The target is a DUF4097 domain-containing protein from the bacterial order Cytophagales, and the sequence used here may be only one domain of it. DUF stands for "domain of unknown function".

Target sequence: MTKHTWVQAVVMICSLLATACYFPENTEIKEYDETFSGVREIEVDGRFLEVSYEGRSGEKNIYLSAFLEVPEDRGFEVKYRQSGSKLKIELVGNSETIGWNFASKMDGFITLIGPEEIKLDLKCTSGSVDVMNVKHQEINLKANSGSVKLMGVEVETGNFSASSGSIRGEGISGELACKVNSGSIRLKDVLGDVKAKASSGSIKLEDVQGIADAQVNSGSIRLNNVRELGELKASSGSIRAENSGFGSKTAFHANSGSVKIETSSNLEDFDFDLSAGSGSLKVGDKSGSKSLKIDNNSKHTVRGNVGSGSIRISN

The binder is a minibinder of 67 residues, built largely from short helices.

Starting binder sequence: MTEDEKLLAKVVEKFGDKMSTKEIYKLYNFIRLFVGPEAVDQSIDDLINHPEMSPFWRELLEKAKKR

Modelled complex:
Amino acid sequence: MTKHTWVQAVVMICSLLATACYFPENTEIKEYDETFSGVREIEVDGRFLEVSYEGRSGEKNIYLSAFLEVPEDRGFEVKYRQSGSKLKIELVGNSETIGWNFASKMDGFITLIGPEEIKLDLKCTSGSVDVMNVKHQEINLKANSGSVKLMGVEVETGNFSASSGSIRGEGISGELACKVNSGSIRLKDVLGDVKAKASSGSIKLEDVQGIADAQVNSGSIRLNNVRELGELKASSGSIRAENSGFGSKTAFHANSGSVKIETSSNLEDFDFDLSAGSGSLKVGDKSGSKSLKIDNNSKHTVRGNVGSGSIRISN
Amino acid sequence: MTEDEKLLAKVVEKFGDKMSTKEIYKLYNFIRLFVGPEAVDQSIDDLINHPEMSPFWRELLEKAKKR
């Protein structure tokens, strides 16, 4: 690059940043680029930022890249400190709304790249938490109104929550606990057991090689290709499972709504004990109302109860 | 001008009208740290299919391609 080209590039970069000057509040850009060694555990409090960790084969160091586009004079800063093998990262600063500055920009990210084997405790408020290619005994991810995303994660125990957002994951192994209050849980390709809970929203689990437990208060549960259906509960809404197996723990309860299960299990291998307040009950070609009990001389009984609605189980 | 500043300028030149400031810095850092600065000269399609590309940044480029 010649001196003239360099000046033009700097002016273009400055002009890109100056575009933010039409915001009502003065905006500043802060950038962070750091490397850490000897890290085996990372804790992040990212608040409104996008927080991500990507594991890479053969990587030994932690690379931190962060970016803030935030109002001036609020003390926004990404702080980090390493103590032994633990790296703590947090966004500090005042996010309170001030007067007429409703269009103030509060945005940015914390990107971490490092070894696949790492302990993670990542959280945000309205931002996001994204994790890829990690293995460790325990991983904890939390968002409030934002999202949690996972890909290629191997754990013994994984705890994922979002209050008003979503949890999405693909290619996960281990014992998983997922919770949202108002939002969705969507997992695909799980090797292990899943416990998913949503107060208002939907749960969608696909390709689970383990036991799936799911509970919603208001909304839907949709399961596809689950090795063993565990306890399924819906206070208001539907339970639908396709190509999924029964086991010793299979039970389903719905106060209002329907249960429709297309099972991969042989119906003759199970006893059934179903009840309904109103509506119909059907297992294969057998049907009833209020009560349907089927004795196939099995050690395992699939139990189901609906208050208002129907239960349909087929092959 | 440093090599990093030259790379950022190229990313801005190529993607500046298709990405936010945050998105530009995300892509610049990925290219700088893991793909190599010469990758910025490749087409969007070649970059999306680069062996070191990951889903986090592929989605970003897919969106930029549609803009």

The site lies mainly on target strands, with R56 and E59 in loops. It mixes acidic residues (E31, D33, E34, E50, D107) with aromatic and aliphatic ones (Y63, F67, F109, I113, M132). In the starting design, helix 2 supplies most of the contacts. Its K22 pairs with target E50 and D107, Y25 and K26 lie against F109, N29 hydrogen-bonds to S65, and R32 pairs with D33. Beyond it, binder E52 meets R56, and the start of helix 5 covers M132 and its neighbors.

Everything told here about structure and binding is computed; no assay stands behind it. Each variant is compared with the incumbent, the best design so far, which at first is the starting design.

## Variant 1: K6->M, R32->N, F34->M

This variant combines K6->M on helix 1 with R32->N and F34->M on helix 2. Predicted binding is reduced, and the incumbent stays. In the incumbent, K6 has no lasting contact with the target, R32 forms a salt bridge with target D33, and F34 rests against R56 and I113. The variant's modelled pose is too uncertain to say what the new side chains do. A likely factor is charge: asparagine is neutral and cannot replace arginine's salt bridge to D33. The three substitutions come together, though, so their shares cannot be separated.

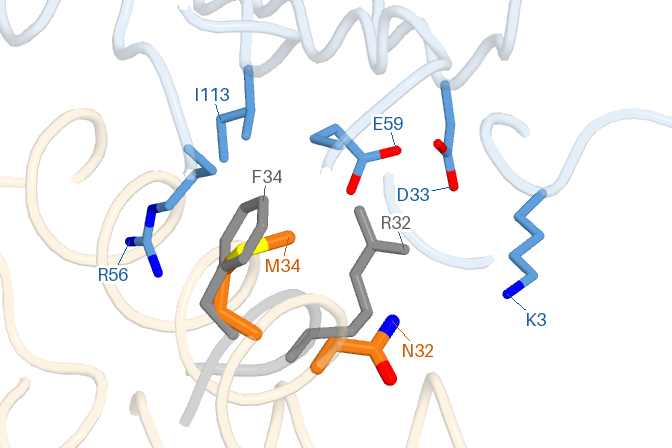
Close-up of R32->N and F34->M near target residues D33, R56 and I113, with the old side chains in gray, the new ones in orange and the target's residues in blue. Throughout, dashed lines are the polar contacts of just the one model drawn; the description keeps to bonds found in a majority of the models.

## Variant 2: K22->E, F30->K

Two helix 2 positions change here, K22->E and F30->K. The pair is strongly disfavored by the calculation, and the incumbent is kept. K22 sits at the heart of the interface, where it forms salt bridges with target E50 and D107 and lies along F67, G108 and F109. F30 makes only slight contact with R56. No reliable pose emerges for the variant, so its contacts are unknown. The probable problem at position 22 is charge, since glutamate would bring a negative group to a negative patch. At position 30, lysine offers a positive charge near the positive R56, which may also hurt.

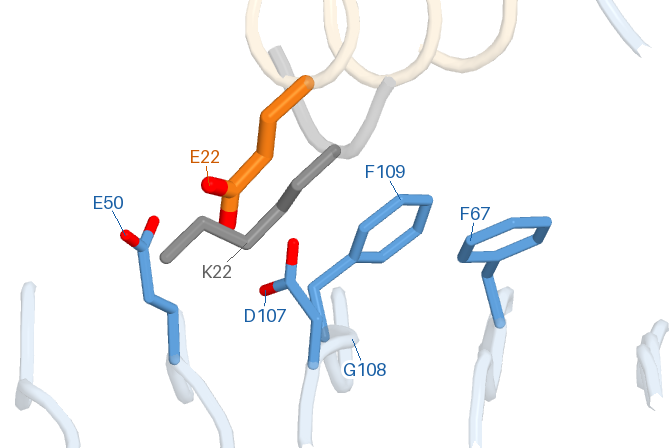
Close-up of K22->E with target residues E50, F67, D107, G108 and F109.

## Variant 3: L8->M, P55->Y

The substitutions are L8->M on helix 1 and P55->Y at the start of helix 5. Predicted binding is essentially unchanged, and the incumbent is retained. L8 touches target I13 in the incumbent, a contact methionine does not hold steadily. P55 lies against M132 and M151, whereas tyrosine keeps only M151. Both sites lose a little nonpolar contact at no visible cost, which suggests that neither contact matters much in this design.

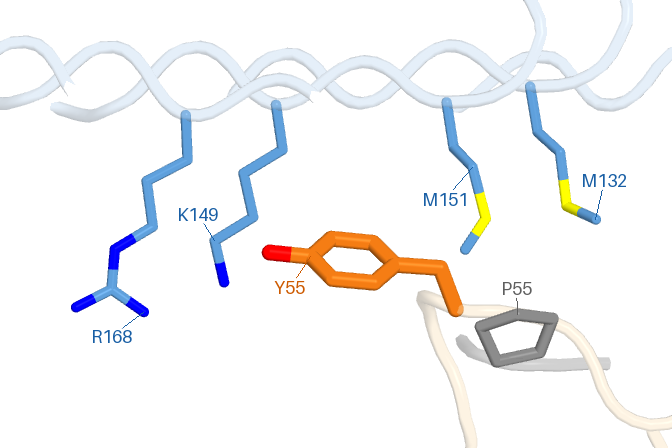
Close-up of P55->Y with target residues M132, K149, M151 and R168.

## Variant 4: K6->Y, K22->D

K6->Y on helix 1 is joined by K22->D on helix 2. Predicted affinity falls sharply, and the incumbent stands. K6 has no steady partner on the target, while K22 has its two salt bridges, to E50 and D107, and its packing along F67 and F109. Once more the model gives no dependable pose. Aspartate, like glutamate, is negative, so repulsion from E50 and D107 is the natural inference. Position 6 changes too, but it had no steady contact to lose.

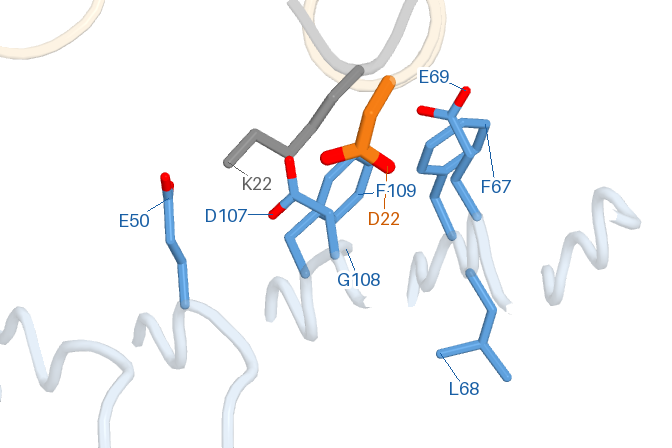
Close-up of K22->D, with the variant laid onto the earlier design's pose, beside target residues E50, F67, D107 and F109.

## Variant 5: K18->R, L33->R, W57->Y

Three substitutions arrive together: K18->R in a loop, L33->R on helix 2 and W57->Y on helix 5. Predicted binding is greatly improved, and this variant becomes the incumbent. Position 18 has no steady target contact before or after. L33 also had none, but R33 forms a salt bridge with target D33 and packs against Y63. W57 lay against T111, while Y57 only grazes E54 and T111. The binder's pose shifts as well, and the backbone hydrogen bond from E52 to R56 is lost. The clearest gain is at position 33, where a positive side chain now meets an acidic residue, though the data do not isolate it from the other two changes.

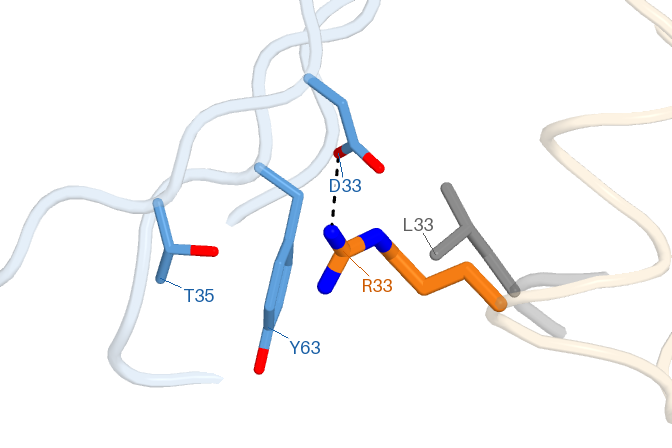
Close-up of L33->R with target residues D33, T35 and Y63.

## Variant 6: L8->K, F30->M

Here L8->K on helix 1 accompanies F30->M on helix 2. The calculation favors the variant, which takes over as the incumbent. L8 was packed against target I13 and L17; K8 gives that up for a salt bridge with E31. F30 had been resting on I113, and M30 makes only light contact with I113 and R56. The pose shifts again. Y25 now hydrogen-bonds to the backbone of Y32, R33 gains a hydrogen bond to T35, and E52's backbone bond to R56 returns, while a salt bridge from E59 to K149 disappears. The new charge pairing at position 8 plausibly helps, but the wider shift may contribute just as much.

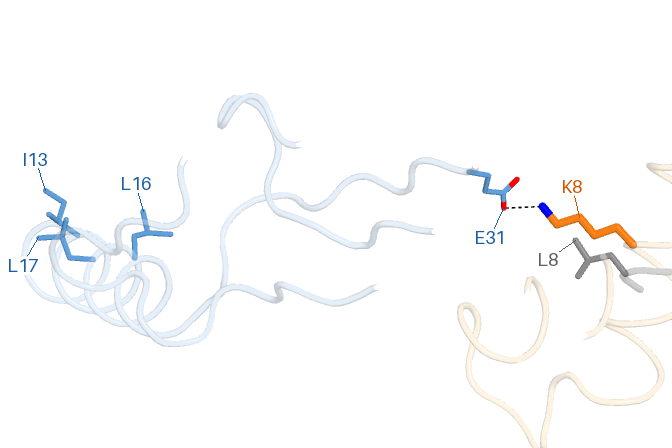
Close-up of L8->K with target residues I13, L16, L17 and E31.

## Variant 7: K22->E, R33->I

K22->E is tried again, now with R33->I, both on helix 2. Predicted affinity falls, and the incumbent is unchanged. This time the contacts can be read. E22 still lies against F67, G108 and F109, but its negative charge sits close to those of E50 and D107, where K22 had salt bridges. I33 keeps its packing on Y63 and loses both the salt bridge to D33 and the hydrogen bond to T35. Packing survives at both positions while the favorable charge pairs vanish, and that is the likeliest reason for the loss.

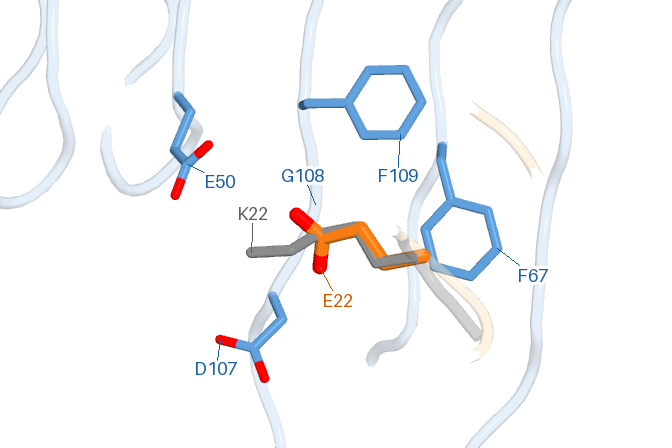
Close-up of K22->E with target residues E50, F67, D107, G108 and F109.

## Variant 8: Y25->L, R32->M

The edits are Y25->L and R32->M, both on helix 2. Predicted binding is much reduced, so the incumbent remains. Y25 packs on target E31, F67 and F109 and hydrogen-bonds to the backbone of Y32. L25 keeps only the two phenylalanines. R32 loses its salt bridge with D33, and M32 finds no steady contact instead. Nearby, T21 no longer touches F67, R33 drops its bond to T35 and F56 leaves S52, while K22 gains contact with E50. Leucine and methionine are both nonpolar, so neither can replace the polar interactions removed.

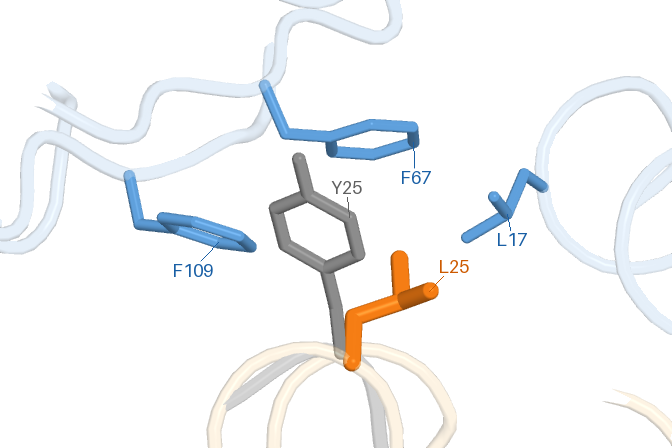
Close-up of Y25->L, with the old binder laid onto the new pose, beside target residues L17, F67 and F109.

## Variant 9: K8->Q, R32->Q

Glutamine replaces a charged residue twice, as K8->Q on helix 1 and R32->Q on helix 2. The change is disfavored by the calculation, and the incumbent holds. K8's salt bridge with target E31 and R32's with D33 both shrink to marginal contacts, and Y25 loses its hydrogen bond to the backbone of Y32. Glutamine is polar but uncharged, so the simplest inference is that polarity alone does not make up for the missing positive charges.

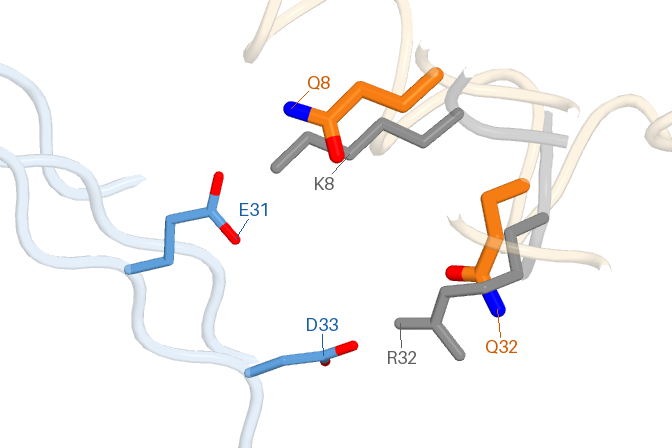
Close-up of K8->Q and R32->Q with target residues E31 and D33.

## Variant 10: M30->D, E52->A

M30->D on helix 2 is paired with E52->A in the loop before helix 5. Predicted affinity drops steeply, and the incumbent is kept. D30 gains a salt bridge with target R56, in place of M30's light contact with R56 and I113. E52, however, had held R56 through both a salt bridge and a backbone hydrogen bond, and A52 hardly meets it. Y25 exchanges its bond to the backbone of Y32 for one to E31, and R33 loses T35. Moving the negative charge from position 52 to position 30 evidently does not preserve the interface, though the contacts alone do not explain so large a fall.

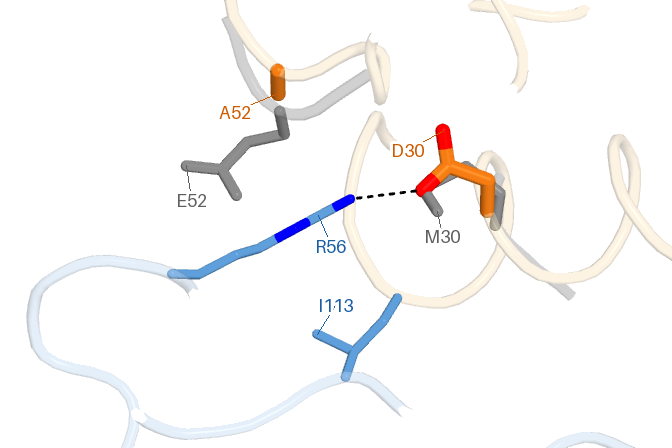
Close-up of M30->D and E52->A with target residues R56 and I113.

## Variant 11: K8->F, R33->L, E52->D

This variant carries K8->F on helix 1, R33->L on helix 2 and E52->D in the loop. Predicted binding is strongly reduced, and the incumbent stays in place. F8 has no steady contact where K8 paired with target E31. L33 only brushes D33 and S65, losing the salt bridge to D33, the bond to T35 and the packing on Y63. D52 keeps its backbone hydrogen bond to R56 but not the salt bridge, perhaps because its side chain is shorter. The pose moves too, so the damage cannot be assigned to one position.

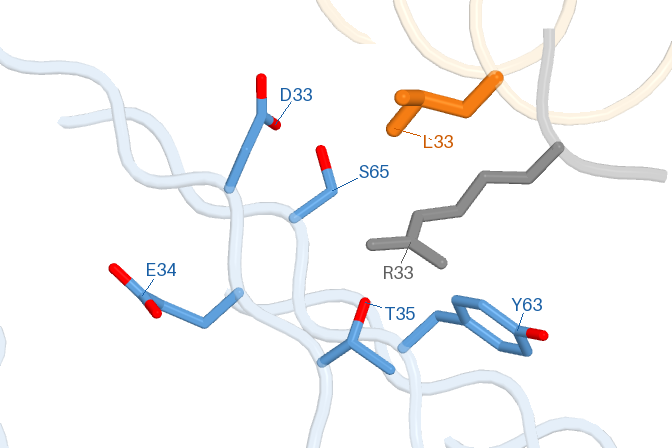
Close-up of R33->L with target residues D33, T35, Y63 and S65.

## Variant 12: N29->T, M30->G

Neighboring helix 2 residues change, N29->T and M30->G. The calculation strongly disfavors the pair, and the incumbent is retained. N29 hydrogen-bonds to target S65, but T29 makes only slight contact with S65 and F109. G30 has no side chain to reach R56 or I113. Y25 and R33 lose their hydrogen bonds to Y32 and T35, and F34 comes away from Y63. Glycine is also known to loosen helices, which may add to the loss.

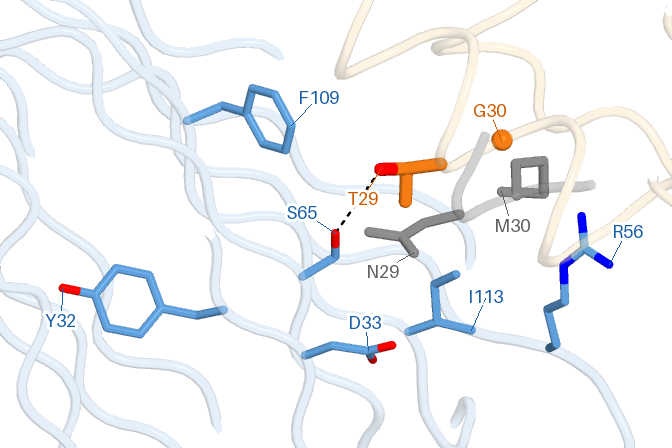
Close-up of N29->T and M30->G with target residues R56, S65, F109 and I113.

## Variant 13: N29->S, M30->Y

The same two positions receive N29->S and M30->Y. Predicted binding is improved, and this variant is the new incumbent. S29 preserves the hydrogen bond to target S65. Y30 replaces light contact with a hydrogen bond to R56 and packing on I113, while E52 loses its backbone bond to R56 but keeps its salt bridge. Tyrosine is both aromatic and polar, which probably suits a spot between a nonpolar and a charged residue.

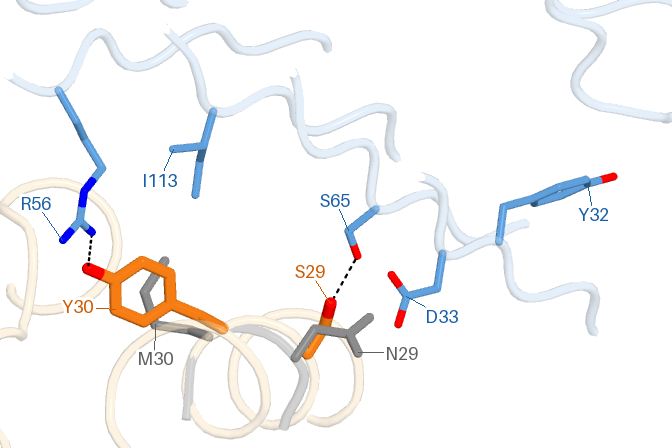
Close-up of N29->S and M30->Y with target residues R56, S65 and I113.

## Variant 14: Y30->T, F56->L

Y30->T on helix 2 is combined with F56->L on helix 5. Predicted affinity falls heavily, and the incumbent is not replaced. T30 loses both the hydrogen bond to target R56 and the packing on I113. F56 packs on S52, E54, D130 and M132, whereas L56 keeps only M132. E52's backbone bond to R56 comes back but does not offset this. Both new side chains are smaller, and lost contact area is the likely common cause.

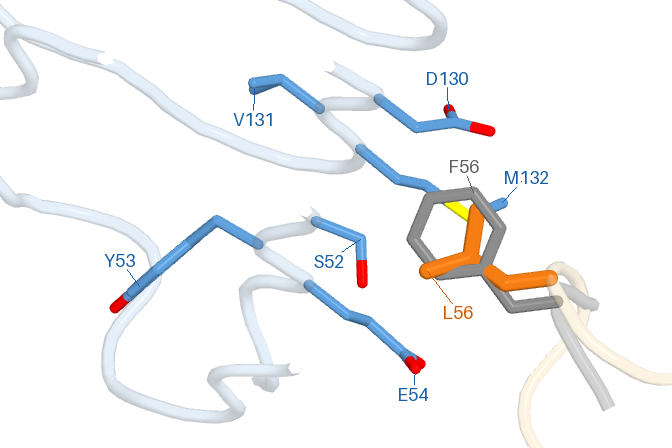
Close-up of F56->L with target residues S52, E54, D130 and M132.

## The best design

The best design overall is Variant 13, whose predicted binding is far better than the starting design's. It differs from the start by L8->K, K18->R, N29->S, F30->Y, L33->R and W57->Y.

Final binder sequence: MTEDEKLKAKVVEKFGDRMSTKEIYKLYSYIRRFVGPEAVDQSIDDLINHPEMSPFYRELLEKAKKR

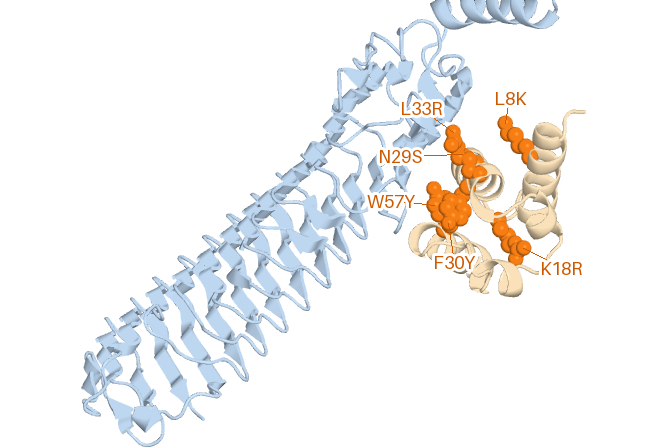
The whole final complex, with the target in pale blue, the binder in pale orange and the side chains that differ from the start as orange spheres.

## What this target wants from a binder

The predictions favor a helix 2 that sets positive charge against the target's acidic residues. Position 22 wants lysine, facing E50 and D107; every acidic replacement there accompanies a loss. Positions 32 and 33 want arginine for D33, and each neutral replacement of those arginines comes in a disfavored variant. Lysine at position 8, facing E31, looks helpful, though it arrived alongside another change.

Between these charges, the predictions favor tyrosine at position 25, against F67 and F109, and at position 30, between I113 and R56. Position 29 needs a small polar residue that keeps the bond to S65: serine and asparagine do so, threonine does not. Glutamate at position 52 suits R56, and phenylalanine at position 56 suits the surface around M132. Position 55 appears more tolerant.

What to avoid is acid at position 22, neutral side chains where arginine meets D33, and glycine or threonine at position 30. Most of these substitutions were tried in company, so the lessons describe patterns across variants, not the proven effect of any single residue.